The target, a bacterial DUF4286 domain-containing protein: MVTYEITATVRADLCEAYERYMCERHIPDLLKTGSFAGASFSRSAPGRYRVRYEAHDRAALDRYLAEHAPRLRRHMSEMFPEGVELTREEWSVLALWPSSGP

The starting antibody Fv, heavy and light variable domains: VH: QVQLQESGPGLVKPSETLSLTCTVSGGLDDNYRWSWIRQPPGKGLEWIGYITISGITNYNPSLKSRVTISVDTAKNQFSLNLNSVTAADTAVYYCARGPIRSDDDDDDSPGGGVWGQGTPVTVSS VL: DIVMTQSPLSLPVTPGEPASMSCRSSQSLDSPDTLILLDWYLQKPGQSPQLLIYLVSKRASGVSDRFSGSGSGTNFTLKISRVEAEDVGVYYCMQSLKGRYTFGPGTKVDIK

In silico complex, binder last:
Amino acid sequence: MVTYEITATVRADLCEAYERYMCERHIPDLLKTGSFAGASFSRSAPGRYRVRYEAHDRAALDRYLAEHAPRLRRHMSEMFPEGVELTREEWSVLALWPSSGP
Amino acid sequence: QVQLQESGPGLVKPSETLSLTCTVSGGLDDNYRWSWIRQPPGKGLEWIGYITISGITNYNPSLKSRVTISVDTAKNQFSLNLNSVTAADTAVYYCARGPIRSDDDDDDSPGGGVWGQGTPVTVSS
Amino acid sequence: DIVMTQSPLSLPVTPGEPASMSCRSSQSLDSPDTLILLDWYLQKPGQSPQLLIYLVSKRASGVSDRFSGSGSGTNFTLKISRVEAEDVGVYYCMQSLKGRYTFGPGTKVDIK
């Protein structure tokens, strides 16, 4: 499994708009590309966010990065010309320890 | 077809607030920036700022301390407030719609460059 | 902020002949994502500005193919292949990098 993870630092006055845009527009549009099985959108502190996308496989992530990411990144940067700082990482999952449940 | 129409007083006293409204036939849309631009008599165009329907604003740095742009989606309107006006703020004021350009594909551009007819505003005692 | 300049400020033209004008930015408008946010507007006498060219070279809907735009970096050109009487007015270039908009001072096109 490969995950694609984006961390965002967002200026305080933009947080409400950023959360709405991510939930209503950006994440849904990214999932429509077909490369990902799901996403989680999380906040660790005011103005600190992470989106974790679960790519179907490495080839699916590479296809997304080549064919769709430039358009989706431009839309984000034009919607938020300033006040949103992003870092992007790709993770190969080496192992998974699911709990036996409750 | 989208049409933009400015409205508001044509005369404002110095030190008061200039308030203008743009009414958008065809509705507001989150694919666009909704802008105010002005043109002093015999001079060029000066961008004032924009708003998106999600409330994201950007203002000309030279004016930002005096400018507020707001949107009313229920009325299909966006508005300009310019505080503490002087004679230097005398101009024709335009509202305009511009696309958020995210696509380098040239097949179709979202509707671009739609401007109102402009409304003259004079700042005088 | 990015300063835009235009040359010439006044351009007398003869109908049927070509015309050319330039726009220069104080810093490069190139970007890593290859979009160059440079537009051209025409303001005819007594009218609101109308979009002619966007993204350097793309004609707006309904704009004659007599108009063409080109350029990159800091230097941009608008050409009219054959001037017509209705082309009279002031031509503005405009940049919109990072959501901040700057117009050039305009080139006034008039019939000789």

The site comprised two helical stretches of the target (Leu14, Ala17, Arg20, Tyr21 and Arg25; Arg71, Arg74, His75, Ser77, Glu78 and Met79) and a loop (Phe80, Pro81 and Glu82). Numbering runs sequentially along each chain, and antibody residues are always marked heavy or light. All structures and changes in binding described here were computed, not measured.

The first step put threonine in place of heavy Ser102, which lay against His75 from CDR-H3, and glutamate in place of light Pro32, a CDR-L1 residue without lasting target contact. The pair was predicted to be harmful. Threonine reached Arg71 as well as His75 and the glutamate stayed clear, so the contacts did not explain the loss.

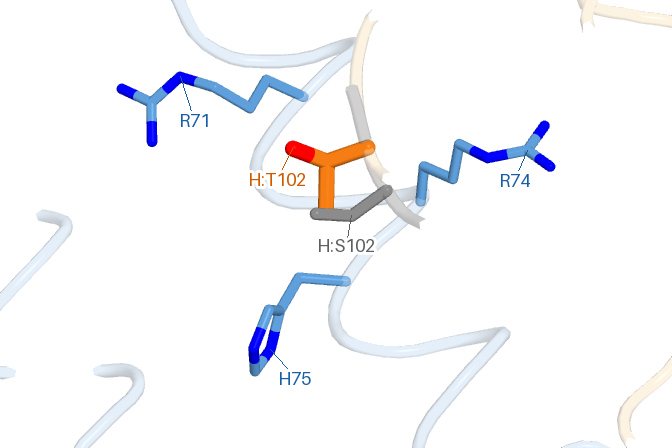
Threonine in place of heavy Ser102 near Arg71, Arg74 and His75, with the old side chain gray, the new one orange and target residues blue. Here and below, any dashes link polar atoms that lie close in one sampled model; the text goes by what most predictions agree on, which may be fewer bonds.

Next came isoleucine in place of heavy Ser54, which grazed Ala17 and Arg20 from CDR-H2. The result was a predicted gain, and this design became the current lead. Isoleucine packed against Ala17, Arg20, Tyr21 and Met79. Covering this largely nonpolar patch probably outweighed the loss of a salt bridge between light Arg100 and Glu82.

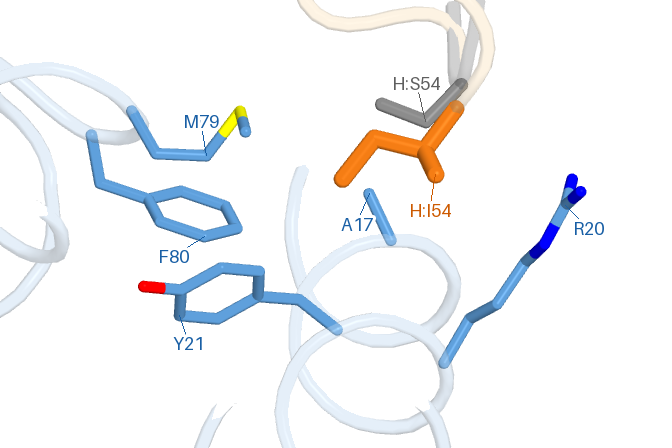
Isoleucine in place of heavy Ser54, with Ala17, Arg20, Tyr21 and Met79.

Arginine was then tried in place of light Gly99, in CDR-L3 at the edge of Pro81. A large loss was predicted, and the complex could not be modelled reliably. The position may have lacked room for a long side chain.

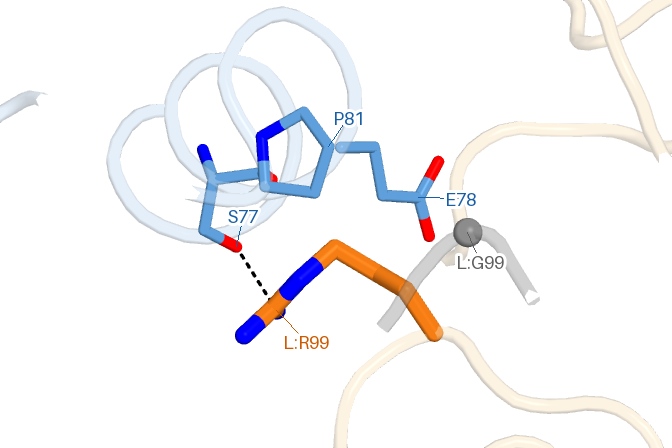
Arginine in place of light Gly99, with Ser77, Glu78 and Pro81.

Another step combined tyrosine in place of heavy Arg33 with glutamine in place of heavy Asp103. The arginine, in CDR-H1, had held Glu78 by a salt bridge and a hydrogen bond to its backbone; the aspartate, in CDR-H3, had rested on Arg71. This was predicted to be very harmful, leaving no dependable binding geometry. Tyrosine cannot supply the charge that paired with Glu78, a likely but unisolated cause.

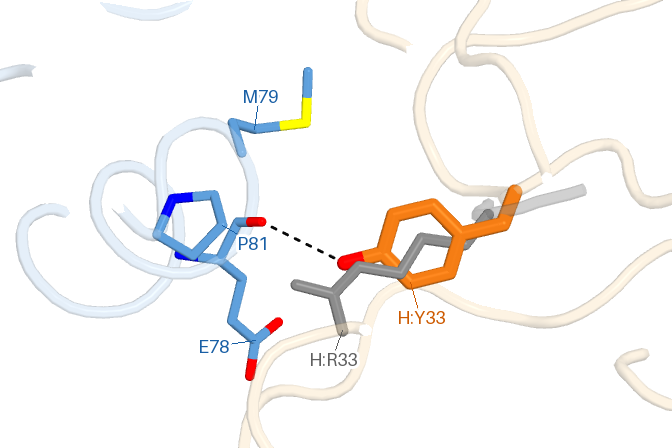
Tyrosine in place of heavy Arg33, with Glu78, Met79 and Pro81.

Asparagine in place of light Gly99, beside Pro81, followed. It brought a large predicted loss and an uncertain complex. Since a modest neutral side chain fared as poorly as arginine, the loop probably needed glycine's small size or backbone freedom.

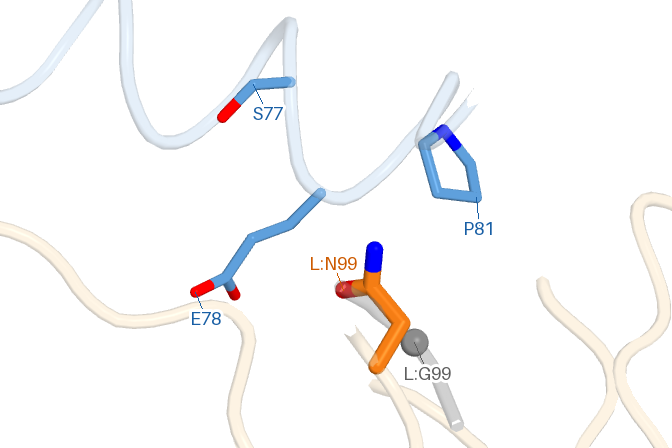
Asparagine in place of light Gly99, with Ser77, Glu78 and Pro81.

In CDR-H1, glutamate went in place of heavy Asp30, which formed a salt bridge with Arg25, and valine in place of heavy Asn31, which hydrogen-bonded to it. Together they were predicted to be harmful. Glutamate kept the bridge but approached the like-charged Glu24, while valine only skimmed Arg25 and His75. Either repulsion or the missing hydrogen bond could have been responsible.

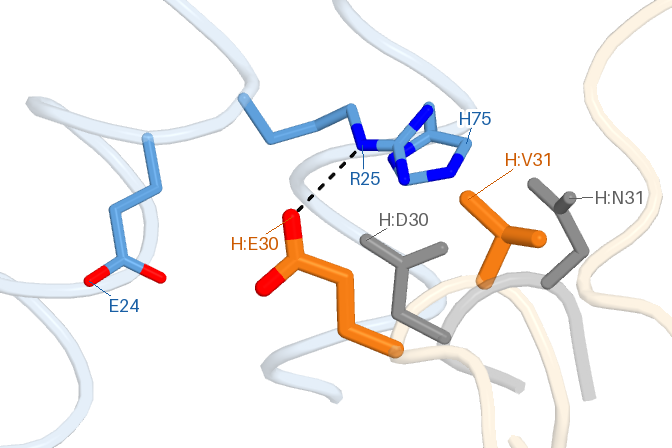
Glutamate and valine in place of heavy Asp30 and heavy Asn31, with Glu24, Arg25 and His75.

Tryptophan was placed at heavy Ser102, which in the current lead touched Arg74 and His75 and made a backbone hydrogen bond to Arg74. The substitution was predicted to be harmless, with no advantage, and was left behind. Tryptophan preserved those contacts and took over Arg71 from heavy Asp103, perhaps an even trade.

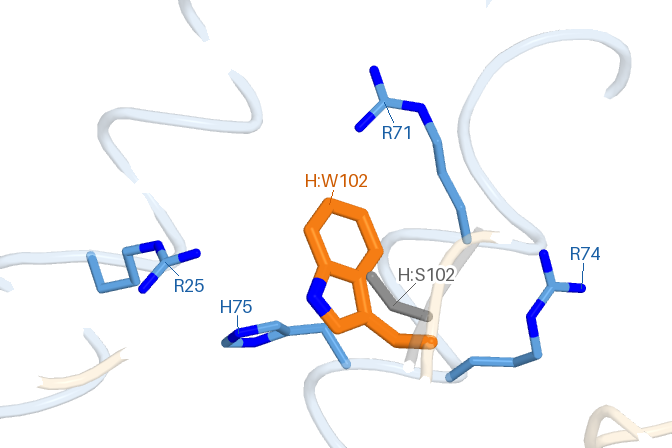
Tryptophan in place of heavy Ser102, with Arg71, Arg74 and His75.

The following step introduced arginine in place of heavy Asp30, the partner of Arg25, and lysine in place of heavy Ile54, on the patch around Ala17 and Met79. The predicted loss was large, and no trustworthy arrangement emerged. Both could have contributed, since one set positive charge near Arg25 and the other brought it to a nonpolar surface bordered by Arg20.

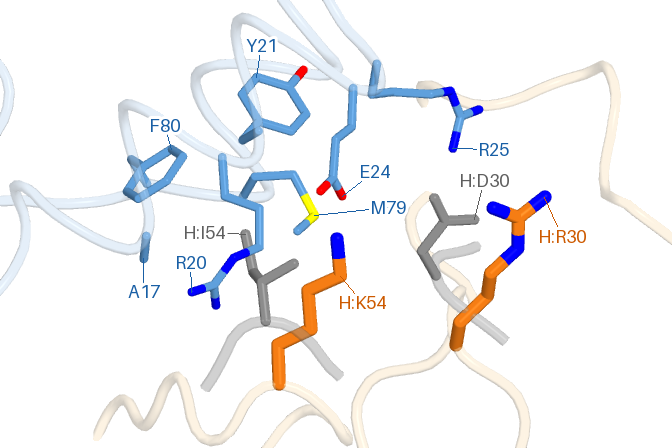
Arginine and lysine in place of heavy Asp30 and heavy Ile54, with Ala17, Arg20, Arg25 and Met79.

Alanine in place of heavy Ile54, on that same patch, was paired with serine in place of light Lys98, which brushed Pro81 from CDR-L3. They were predicted to be strongly harmful. Alanine barely reached Ala17 and serine remained peripheral, though light Asp33 gained a salt bridge with Arg74. Uncovering the patch was the likelier cause, in keeping with isoleucine's earlier advantage over serine.

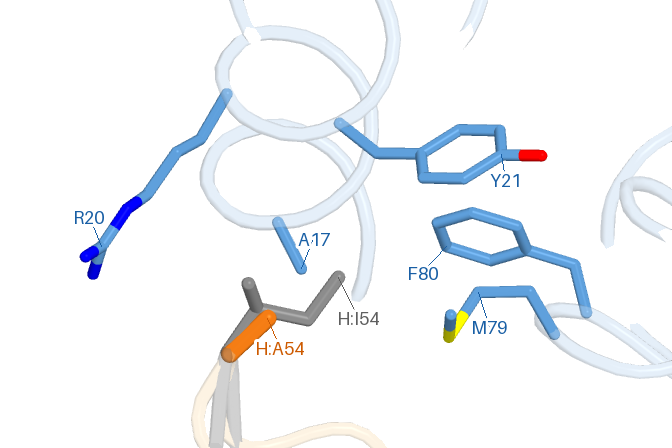
Alanine in place of heavy Ile54, with Ala17, Arg20, Tyr21 and Met79.

Valine then went in place of heavy Tyr50, in CDR-H2 just touching Glu78 and Pro81, and isoleucine in place of light Leu35, which packed against Arg74 from CDR-L1. A large predicted loss followed, with the antibody's placement unresolved. The tyrosine may have supported neighbouring loops, or isoleucine's branching may have fitted poorly.

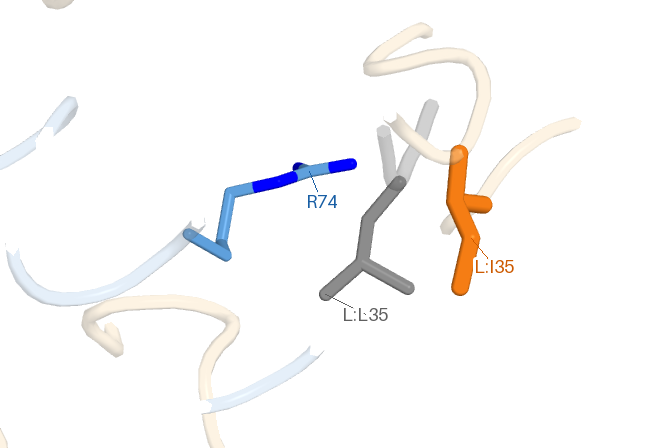
Isoleucine in place of light Leu35, with Arg74.

Serine in place of heavy Arg101 (CDR-H3) came with valine in place of light Thr34 (CDR-L1); the originals had only grazed Glu78 and Arg74, respectively. The combination was predicted to be very harmful. Serine touched His75 and hydrogen-bonded to Glu78, and valine stayed marginal. However, heavy Arg33 lost its salt bridge with Glu78 and heavy Ser102 lost its hold on Arg74, suggesting that these marginal residues helped position more important ones.

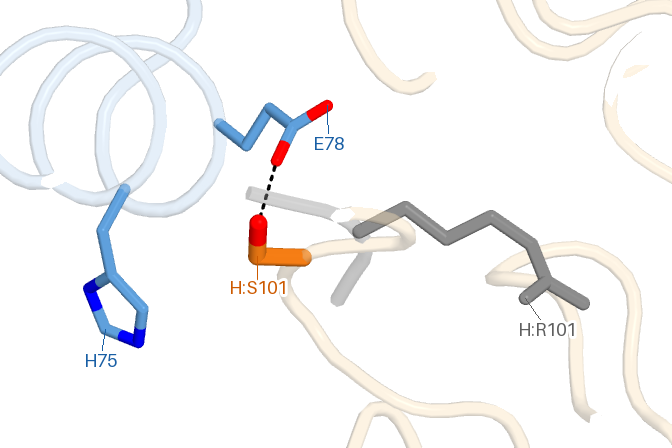
Serine in place of heavy Arg101, with His75 and Glu78.

Glycine was tried in place of heavy Asp30, the salt-bridge partner of Arg25. It was predicted to be harmless, and the current lead stood. Glycine only skimmed Met79, and heavy Ile100 shifted contact from Glu78 to His75. This particular bridge apparently contributed little.

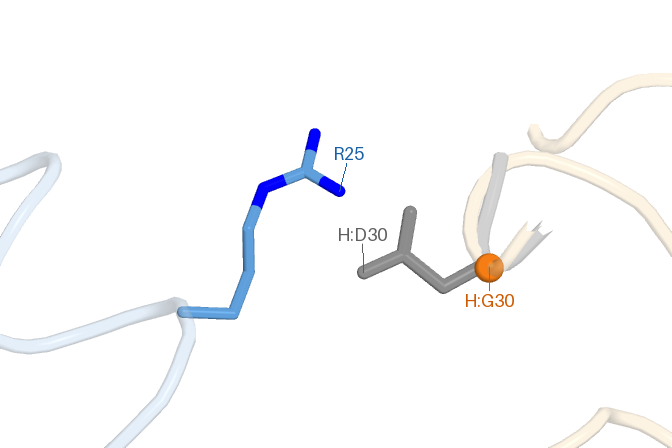
Glycine in place of heavy Asp30, with Arg25.

A further step put glutamate in place of heavy Ile53, in CDR-H2 at the fringe of Arg20, and tyrosine in place of heavy Asp103, against Arg71. Neither gain nor loss was predicted, and the pair was not kept. Glutamate bridged to Arg20, but tyrosine hardly met Arg71, heavy Ile54 left Met79, and hydrogen bonds to Arg25 and Arg74 disappeared. New and lost contacts may have cancelled.

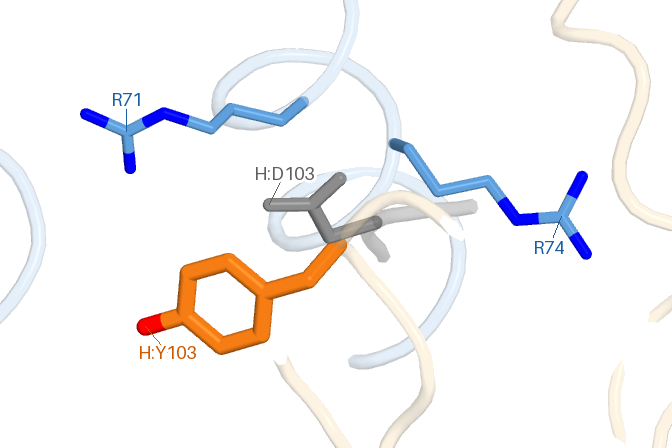
Tyrosine in place of heavy Asp103, with Arg71 and Arg74.

Asparagine in place of heavy Ser102 and arginine in place of light Leu35 changed two residues that lay against Arg74. The outcome was a large predicted loss. Asparagine kept the backbone hydrogen bond and added one to the backbone of His75, though it no longer packed on Arg74. The new arginine bridged to Glu78 but sat close to Arg74, and that repulsion plausibly outweighed the added bonds.

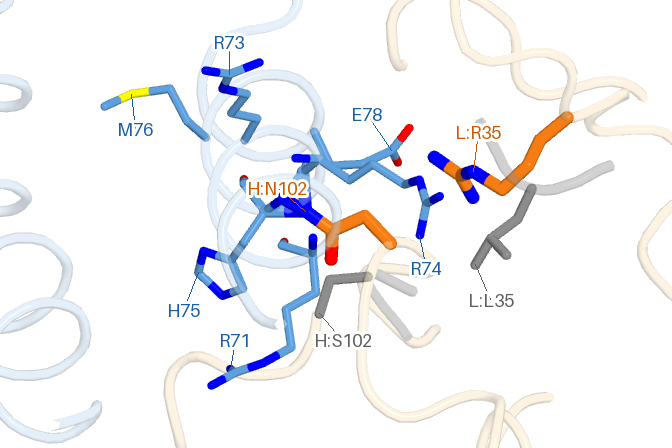
Asparagine in place of heavy Ser102 and arginine in place of light Leu35, with Arg74, His75 and Glu78.

Aspartate then went in place of heavy Asn31, hydrogen-bonded to Arg25, along with leucine in place of heavy Asn58, which brushed Pro81 from CDR-H2. These were predicted to be helpful, and both entered the current lead. Aspartate formed a salt bridge with Arg25, leucine packed against Glu82, and light Arg100 regained its bridge to Glu82. Better charge pairing and wider coverage could each have helped.

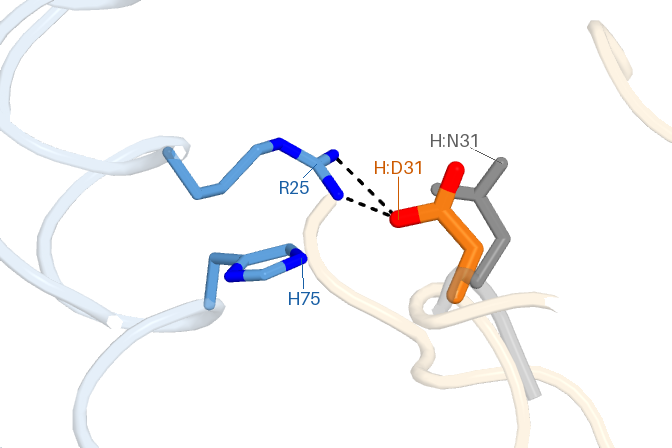
Aspartate in place of heavy Asn31, with Arg25 and His75.

Glutamate in place of heavy Asp30, bridged to Arg25, was next combined with valine in place of heavy Ile56, which covered Ala17, Met79 and Phe80 from CDR-H2. A gain was predicted, and both were carried forward. Glutamate retained the bridge, valine settled against Leu14 and Phe80, and heavy Ile54 also reached Phe80, although heavy Thr52 left Met79. The smaller valine may have let the loop seat better. Glutamate had appeared in an earlier predicted loss, so its own contribution remained unclear.

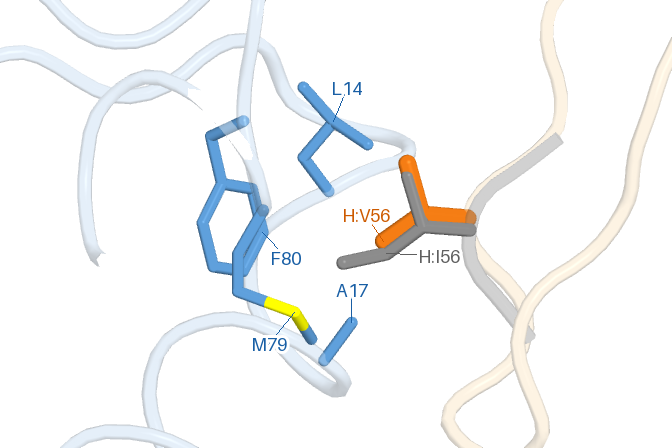
Valine in place of heavy Ile56, with Leu14, Ala17, Met79 and Phe80.

Asparagine was tried in place of light Asp33, in CDR-L1 and barely touching Arg74 and Ser77. It was predicted to be harmless but was not adopted. Asparagine still grazed Arg74, heavy Leu58 reached Pro81, and heavy Asp31 lost a hydrogen bond to His75. The charge here seemed dispensable.

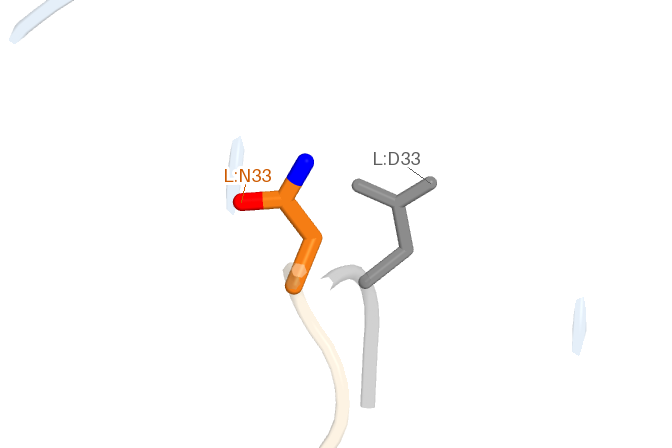
Asparagine in place of light Asp33, with no target residue near enough to be drawn.

The best design carried heavy Glu30, heavy Asp31, heavy Ile54, heavy Val56 and heavy Leu58, with the light chain unchanged. It showed a large predicted gain over the start and a confidently modelled interface.

Its sequence: VH: QVQLQESGPGLVKPSETLSLTCTVSGGLDEDYRWSWIRQPPGKGLEWIGYITIIGVTLYNPSLKSRVTISVDTAKNQFSLNLNSVTAADTAVYYCARGPIRSDDDDDDSPGGGVWGQGTPVTVSS VL: DIVMTQSPLSLPVTPGEPASMSCRSSQSLDSPDTLILLDWYLQKPGQSPQLLIYLVSKRASGVSDRFSGSGSGTNFTLKISRVEAEDVGVYYCMQSLKGRYTFGPGTKVDIK

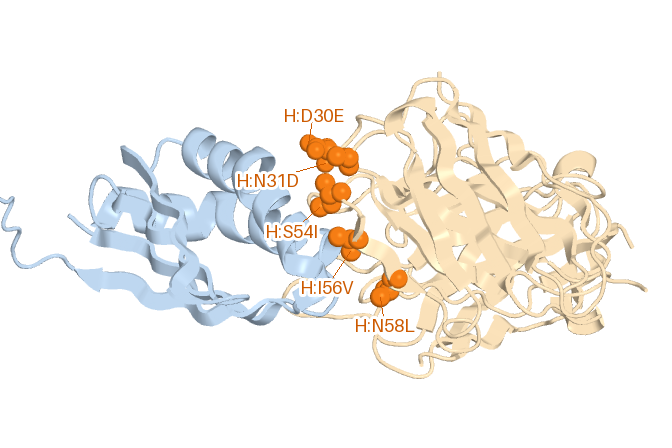
The final complex, with the target pale blue, the antibody pale orange and side chains differing from the start as orange spheres.

Overall, the predictions favored branched nonpolar side chains at heavy 54 and 56, covering the surface around Leu14, Ala17, Met79 and Phe80; isoleucine at heavy 54 was the only gain traced to a single substitution. Around that patch they favored complementary charges: aspartate at heavy 31 for Arg25, arginine at heavy 33 for Glu78, and arginine at light 100 for Glu82, with heavy Leu58 alongside. Heavy Ile100, heavy Ser102 and light Leu35 covered the helix from Arg71 to Met79, while heavy 30 and light 33 tolerated losing their charge.

The predictions disfavored replacing light Gly99 and, on the less direct evidence of paired substitutions, shrinking or charging heavy 54, removing heavy Arg33, or placing positive charge beside Arg25 or Arg74. They also suggested caution with lightly touching residues such as heavy Tyr50, heavy Arg101 and light Thr34, which may have held the binding loops in shape.